# Fitting a nanobody to AclJ

A loop phenylalanine of AclJ, a protein from Actinomycetes, lies where the CDR1 and CDR3 loops of a designed nanobody converge. Small nonpolar residues and several arginines share the site.

Target sequence: MLLLEHAGRRTGRVRRAVLEVTDRPGPGRYVVVSGFGDRAQWFRNVTAEPRVRISVGTRRSAPATAHRVPRDRAAALFADYPRRHPRAWARLEPAVRAACGLGPGEPLAPHVPVVELVLDPR

Starting nanobody: QVQLQESGGGSVQAGGSLTLSCAASGYIDDIMLMGWFRQAPGKENEGVAAIFVDDGDTTYADSVKGRFTISRDNAKDTVYLRMNSLKPEDTAIYYCASFFDGFIGEGGLGYWGQGTQVTVSS

Structure prediction before any mutation:
Amino acid sequence: MLLLEHAGRRTGRVRRAVLEVTDRPGPGRYVVVSGFGDRAQWFRNVTAEPRVRISVGTRRSAPATAHRVPRDRAAALFADYPRRHPRAWARLEPAVRAACGLGPGEPLAPHVPVVELVLDPR
Amino acid sequence: QVQLQESGGGSVQAGGSLTLSCAASGYIDDIMLMGWFRQAPGKENEGVAAIFVDDGDTTYADSVKGRFTISRDNAKDTVYLRMNSLKPEDTAIYYCASFFDGFIGEGGLGYWGQGTQVTVSS
Repeated sequence: MLLLEHAGRRTGRVRRAVLEVTDRPGPGRYVVVSGFGDRAQWFRNVTAEPRVRISVGTRRSAPATAHRVPRDRAAALFADYPRRHPRAWARLEPAVRAACGLGPGEPLAPHVPVVELVLDPR
Repeated sequence: QVQLQESGGGSVQAGGSLTLSCAASGYIDDIMLMGWFRQAPGKENEGVAAIFVDDGDTTYADSVKGRFTISRDNAKDTVYLRMNSLKPEDTAIYYCASFFDGFIGEGGLGYWGQGTQVTVSS
């Protein structure tokens, strides 16, 4: 898990979100999913201001930069989530669909953004 | 912790109207999404309507679009579902749920009310 500290785009106040790390492509690189879609507040805020702070592993409130993962790679990463987490997904899927405005059977992956958080150099 | 209390359920004839209320208390400052979900006998839980707390944006299931309206009263931290043109197919237990900003698998299942019965007779 990862704690994200980000600036509220309207207020500038520090906001916090707890995110599941879904992939670690390399040292200091953490992939997280906006499971409630592109309207999730943390996603909109990091889109407006990508300079953030993260707490993960032994790192506490470390400066980082958010990068949007390209859509086709994002879709592939999300498509595997229900298989990897079937019990959690069964409980979350109705809320994800509700947040994205999607009916049963509509594909979710095109509507779920993915972000890579990269620790800034020391 | 978030506590949710639904009210406003009951029995009504087809074509009638009901308004459901959901009062939120506890640690409500970080709620990102509130929504209404329903479960009919023998069916899966489905999202009905959702509202994003920050900007008031809303989503609806296709089956209720044009008939149901979700709204939020920030002063009371209450969410409403106004249901018009009710059909027997709308008969279900209706649940209110709230979700913090972020996305966590097994640790982030949201907060749910106990449910309120809506029965629509033909």

Residues are numbered sequentially along each chain, not by an antibody scheme, which makes that phenylalanine target Phe36. Every structure and binding effect here is a computed estimate, plausible perhaps, but never measured. Each mutant is made from the current lead, initially the starting nanobody.

## The CDR loops across the site

What does L33Q + F52Y + D54K do in CDR1 and CDR2? Computed binding goes down sharply. In the lead, binder Leu33 and Phe52 rest against target Ala99, while binder Asp54 forms a salt bridge with target Arg9. Lysine could turn that attraction into repulsion, but the mutant cannot be placed reliably, so its contacts are unknown.

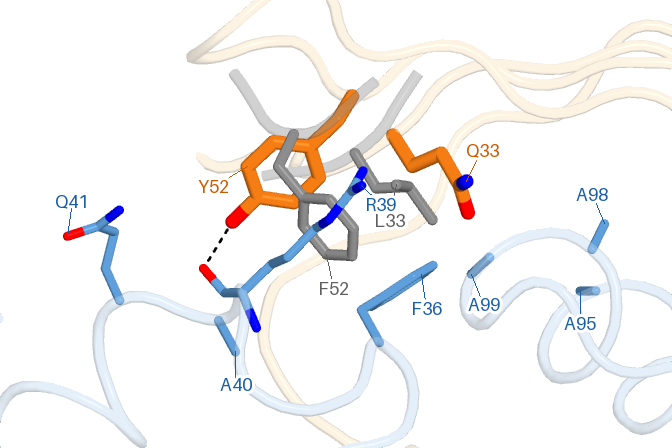
F52Y and L33Q near target Phe36, Arg39 and Ala99, with old side chains gray, new ones orange and target residues blue. Here and below, any dashes link polar atoms that lie close in one sampled model; the text follows the consensus of the predictions, so the two can differ.

How does D101M + G102M fare in CDR3? It is a far poorer predicted binder, with no dependable pose. Binder Asp101 normally hydrogen-bonds to the backbone of target Gln41 and Trp42, which methionine's side chain is ill equipped to do. Binder Gly102 only grazes the target, but may have little room to grow.

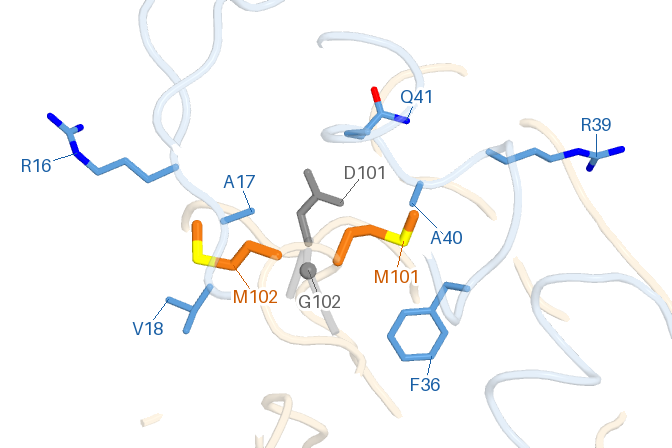
D101M and G102M, laid onto the lead's pose, near target Ala17, Phe36 and Gln41.

What follows from T59S + D101T + F103L? The modelled interface deteriorates badly, leaving the placement uncertain. In the lead, binder Phe103 nestles among target Gly35, Phe36, Tyr81 and Leu92, and binder Thr59 hydrogen-bonds to the backbone of target Ala98. Leucine may underfill the ring's space, though losing Asp101 could matter as much.

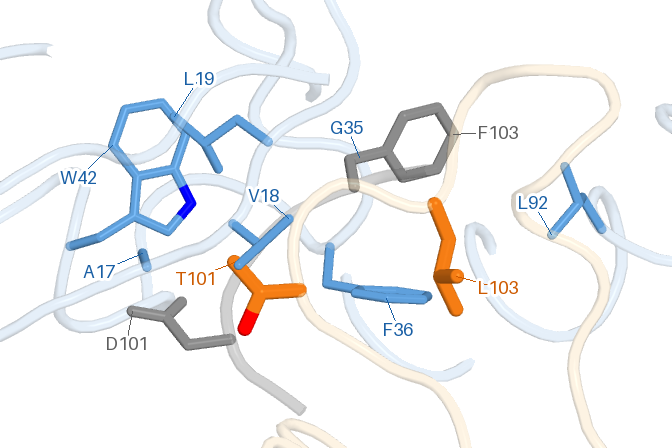
F103L and D101T beside target Val18, Phe36, Trp42 and Leu92.

What if two CDR3 acids become amides, in D101N + E106Q? Computed binding goes down. Binder Asn101 loses the hydrogen bonds to target Gln41 and Trp42, and binder Gln106 gives up faint contact with target Arg87 and Ala88. Asparagine is about the size of aspartate, so the carboxylate, a stronger acceptor for backbone NH groups, may be what counts, although neither mutation is tested alone.

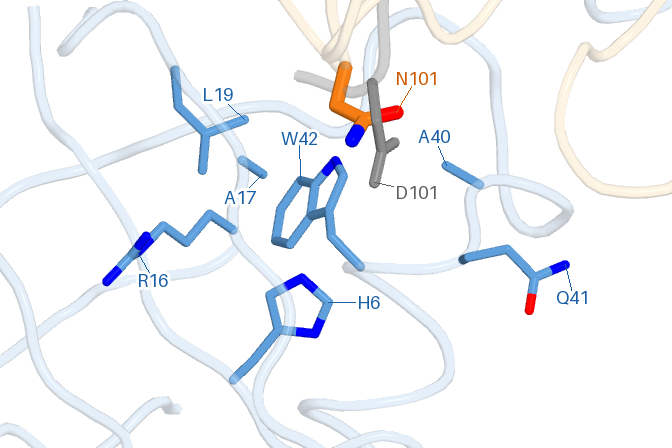
D101N near target Leu19, Gln41 and Trp42.

How do larger side chains behave in L33W + D55E? The pair is predicted to diminish binding greatly, and no clear pose emerges. Tryptophan may crowd the spot where binder Leu33 meets target Ala99. Glutamate keeps the charge with which binder Asp55 pairs with target Arg44, but changes its reach.

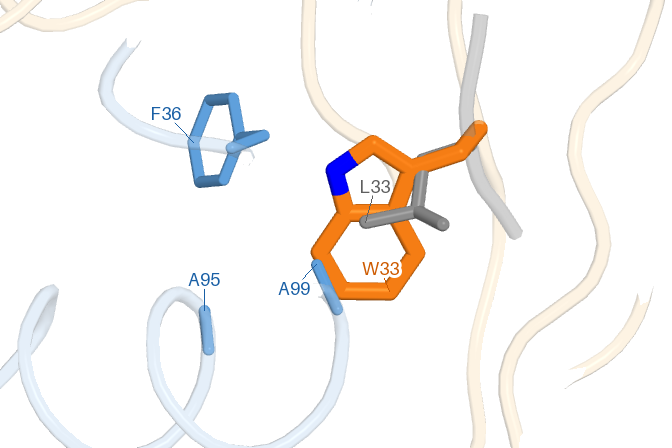
L33W beside target Phe36, Ala95 and Ala99.

## CDR3 and its neighbours, between strand and helix

What is the effect of F100L + F103S + G105L? The modelled interface deteriorates severely, with no trustworthy contacts to read. Serine removes the well-packed ring of binder Phe103, and leucine adds bulk where the backbone of binder Gly105 hydrogen-bonds to target Glu20. Binder Phe100 only brushes target Phe36, so its share is less obvious.

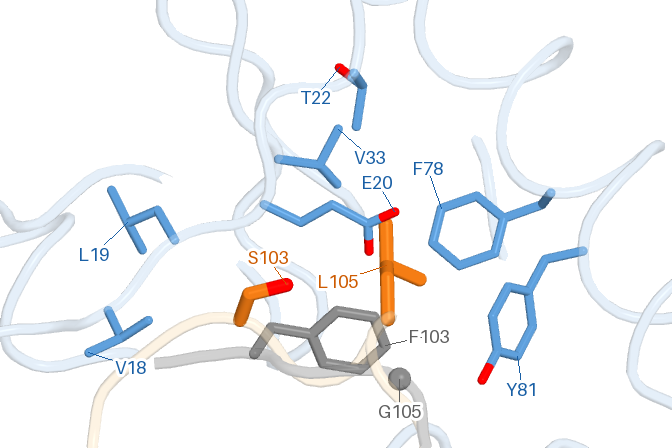
F103S and G105L near target Val18, Glu20 and Tyr81.

Where does F52Y + D101V + L109E lead? Computed binding falls steeply, and the pose is unresolved. Valine's side chain cannot make the hydrogen bonds of binder Asp101. Binder Leu109 lies against target Arg91 and Leu92, where glutamate might suit the arginine but hardly the leucine.

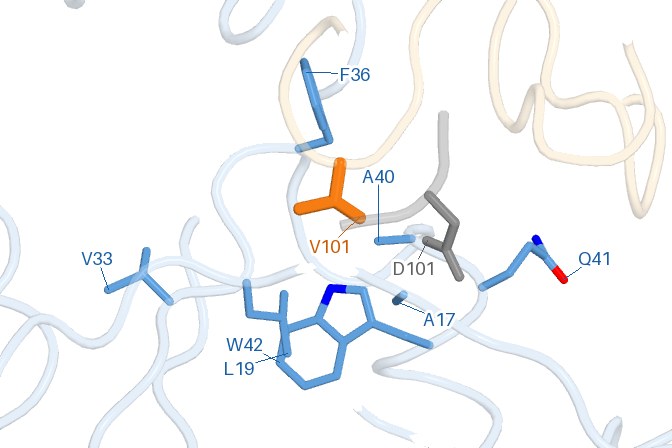
D101V, laid onto the lead's pose, near target Ala17, Gln41 and Trp42.

How does F99Y + D101N compare with the lead? It is a much poorer predicted binder, without a settled position. Binder Phe99 contacts target Phe36 and Ala95, a nonpolar setting that may not welcome a hydroxyl. The drop exceeds that of D101N + E106Q, which casts suspicion on the tyrosine without isolating it.

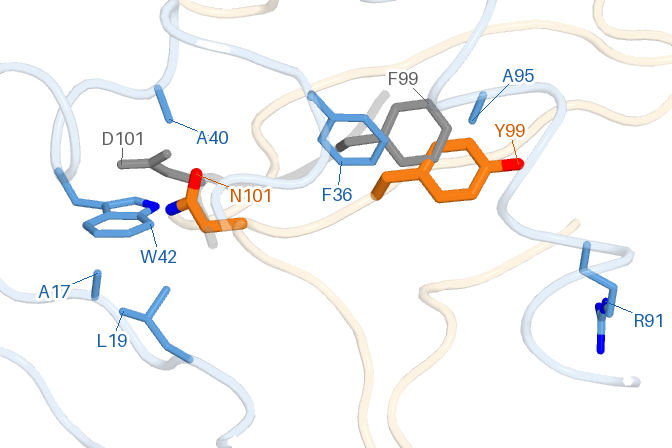
D101N and F99Y beside target Phe36, Trp42 and Ala95.

What happens when F52G + G108L adds one glycine and removes another? Computed binding goes far down, and the docking becomes unreliable. Glycine strips away the binder ring that leans on target Arg39 and Ala99. Binder Gly108 only skims target Leu92, but leucine there could restrict how CDR3 bends.

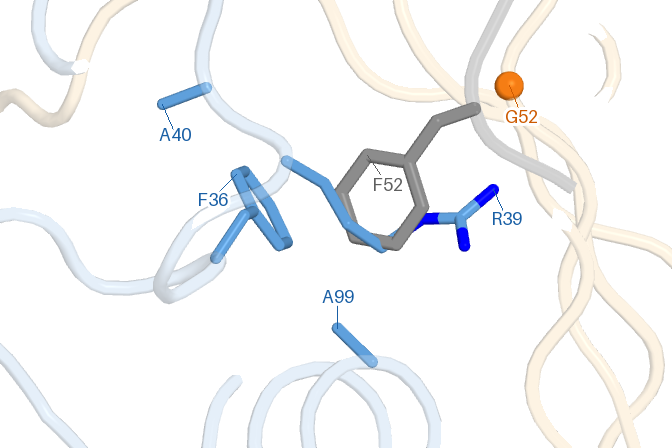
F52G near target Phe36, Arg39 and Ala99.

And M32A + F99L + F103S? These mutations are predicted to diminish binding heavily. All three original binder side chains touch target Phe36, so shrinking them together plausibly uncovers its ring, though there is no firm pose to confirm this.

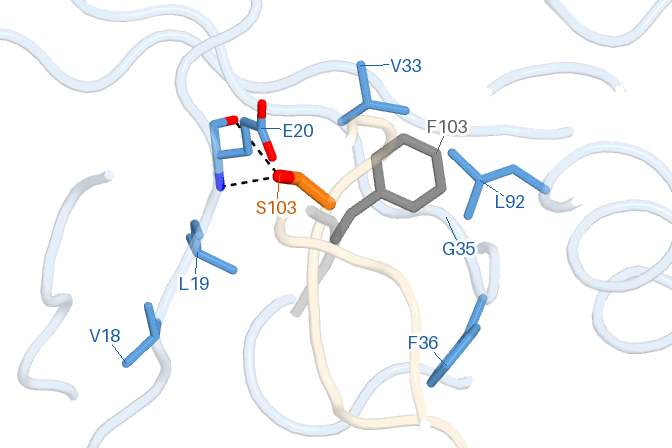
F103S beside target Gly35, Phe36 and Leu92.

What comes of T59P + G102N + I104M? The modelled interface deteriorates greatly, and its geometry is uncertain. Proline lacks the hydrogen-bond donors that binder Thr59 can offer target Ala98. Asparagine may crowd binder position 102, while methionine reshapes the side chain that meets target Met1 and Val18.

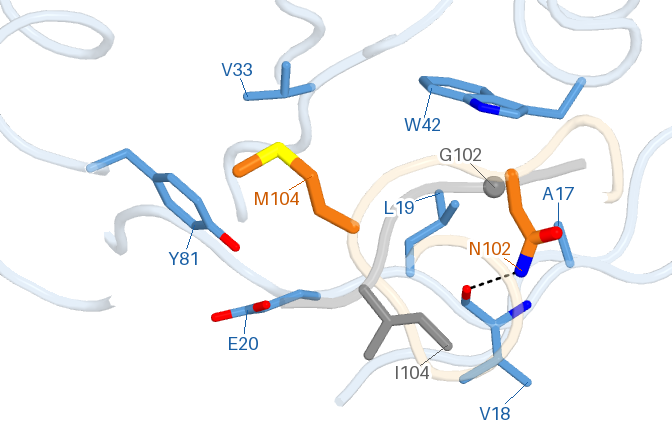
I104M and G102N near target Ala17, Val18, Leu19 and Trp42.

How does the complex respond to L33S + G105T + G108L? Computed binding drops a long way, with no convincing placement. Serine offers target Ala99 less nonpolar surface than binder Leu33 does, and replacing two glycines may deny CDR3 its shape near target Glu20 and Leu92.

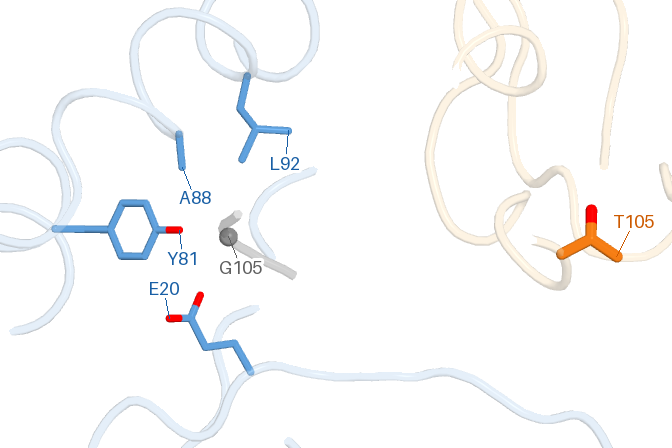
G105T, laid onto the lead's pose, near target Glu20, Tyr81 and Leu92.

What about F100L + G102M? This mutant is a far poorer predicted binder, and its pose is indeterminate. Both original binder residues touch the target only lightly, so lost contacts do not explain the result. Every mutant replacing binder Gly102 fares badly, suggesting a need for smallness or flexibility, though other mutations always accompany it.

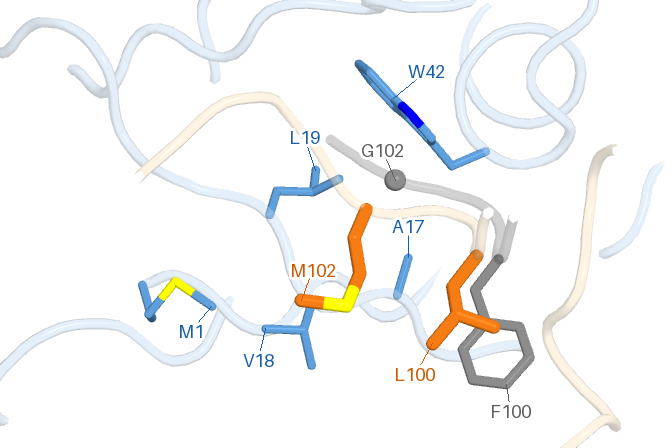
G102M and F100L beside target Val18, Leu19 and Trp42.

What if F103L + G105F moves the aromatic ring along CDR3? Computed binding goes down. Binder Leu103 keeps the backbone hydrogen bond to target Val18, but loses the one to Glu20 and the packing against Gly35, Phe36, Tyr81 and Leu92. Both new side chains touch target Met1, and binder Phe105 rests on target Glu20 without the former hydrogen bond. These contacts apparently do not repay the losses.

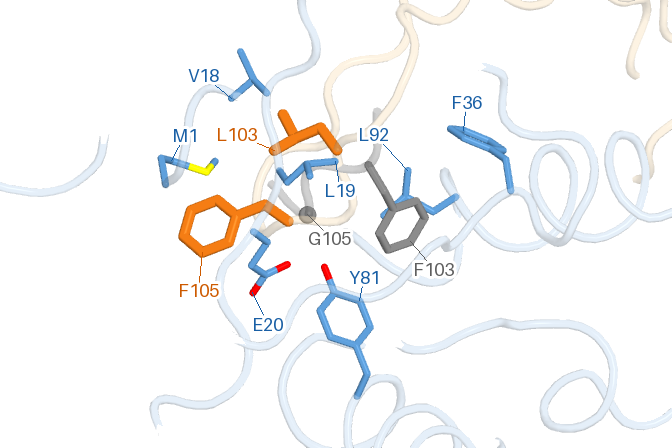
F103L and G105F near target Met1, Val18, Glu20 and Phe36.

## The arginine edge and the flank of CDR3

What does D54G + E106D + L109Y bring? The modelled interface improves, and this mutant replaces the starting design as the current lead. Binder position 54 loses its salt bridge to target Arg9, but binder Asp55 takes it up, while binder Asp57 switches its salt bridge from target Arg39 to Arg44. In CDR3, Asp101 gains contact with target Ala17, Asp106 remains peripheral, and Tyr109 leaves target Arg91 and Leu92 to graze Met1 and Val18. Thinning the cluster of CDR2 acids may let that loop settle, but no single mutation can claim the gain.

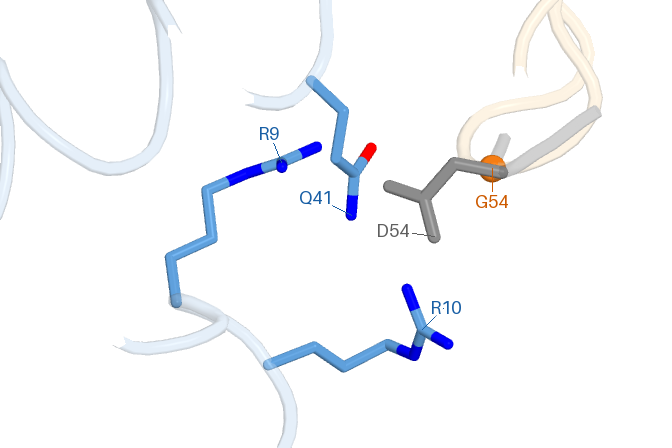
D54G near target Arg9, Arg10 and Gln41.

How does D55G + Y109L affect this lead? It is predicted to boost binding, and the mutant becomes the current lead. Binder Gly55 surrenders the salt bridges to target Arg9 and Arg44, and the restored Leu109 merely brushes target Val18, so local contacts do not explain the gain. Elsewhere, the backbone of binder Gly105 gains a hydrogen bond to target Tyr81, perhaps reflecting a better-seated CDR3.

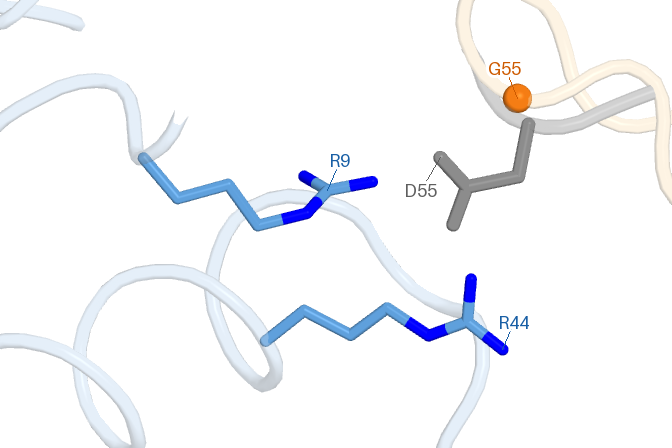
D55G near target Arg9 and Arg44.

## The whole interface

The best design carries D54G + D55G + E106D. It is a far better predicted binder than the start, and its interface is modelled with moderate confidence.

Final nanobody: QVQLQESGGGSVQAGGSLTLSCAASGYIDDIMLMGWFRQAPGKENEGVAAIFVGGGDTTYADSVKGRFTISRDNAKDTVYLRMNSLKPEDTAIYYCASFFDGFIGDGGLGYWGQGTQVTVSS

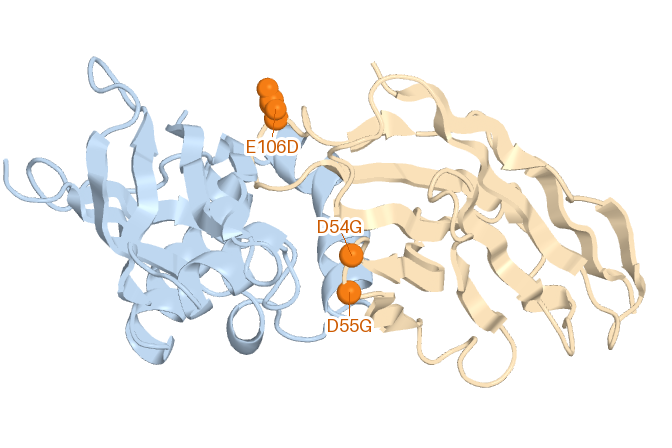
The final complex, with the target pale blue, the binder pale orange and side chains that differ from the start as orange spheres.

The predictions favor nonpolar cover for target Phe36, supplied by binder Met32, Leu33, Phe99 and Phe103. Binder Phe37, Ala50 and Phe52 extend that surface along the target helix from Pro94 to Ala99, where binder Thr59 adds a hydrogen bond. In CDR3, they favor aspartate at 101 against the backbone of target Trp42, an aromatic residue at 103 whose backbone pairs with target Val18 and Glu20, and glycines at 102, 105 and 108. At the charged edge, binder Asp57 engages target Arg39 and Arg44, and glycines can replace the acids at binder positions 54 and 55.

The changes to avoid appear to be removing the carboxylate at 101, shrinking the aromatic core or making it polar, and adding bulk at the CDR3 glycines. Because every mutant combines mutations, these preferences remain inferences.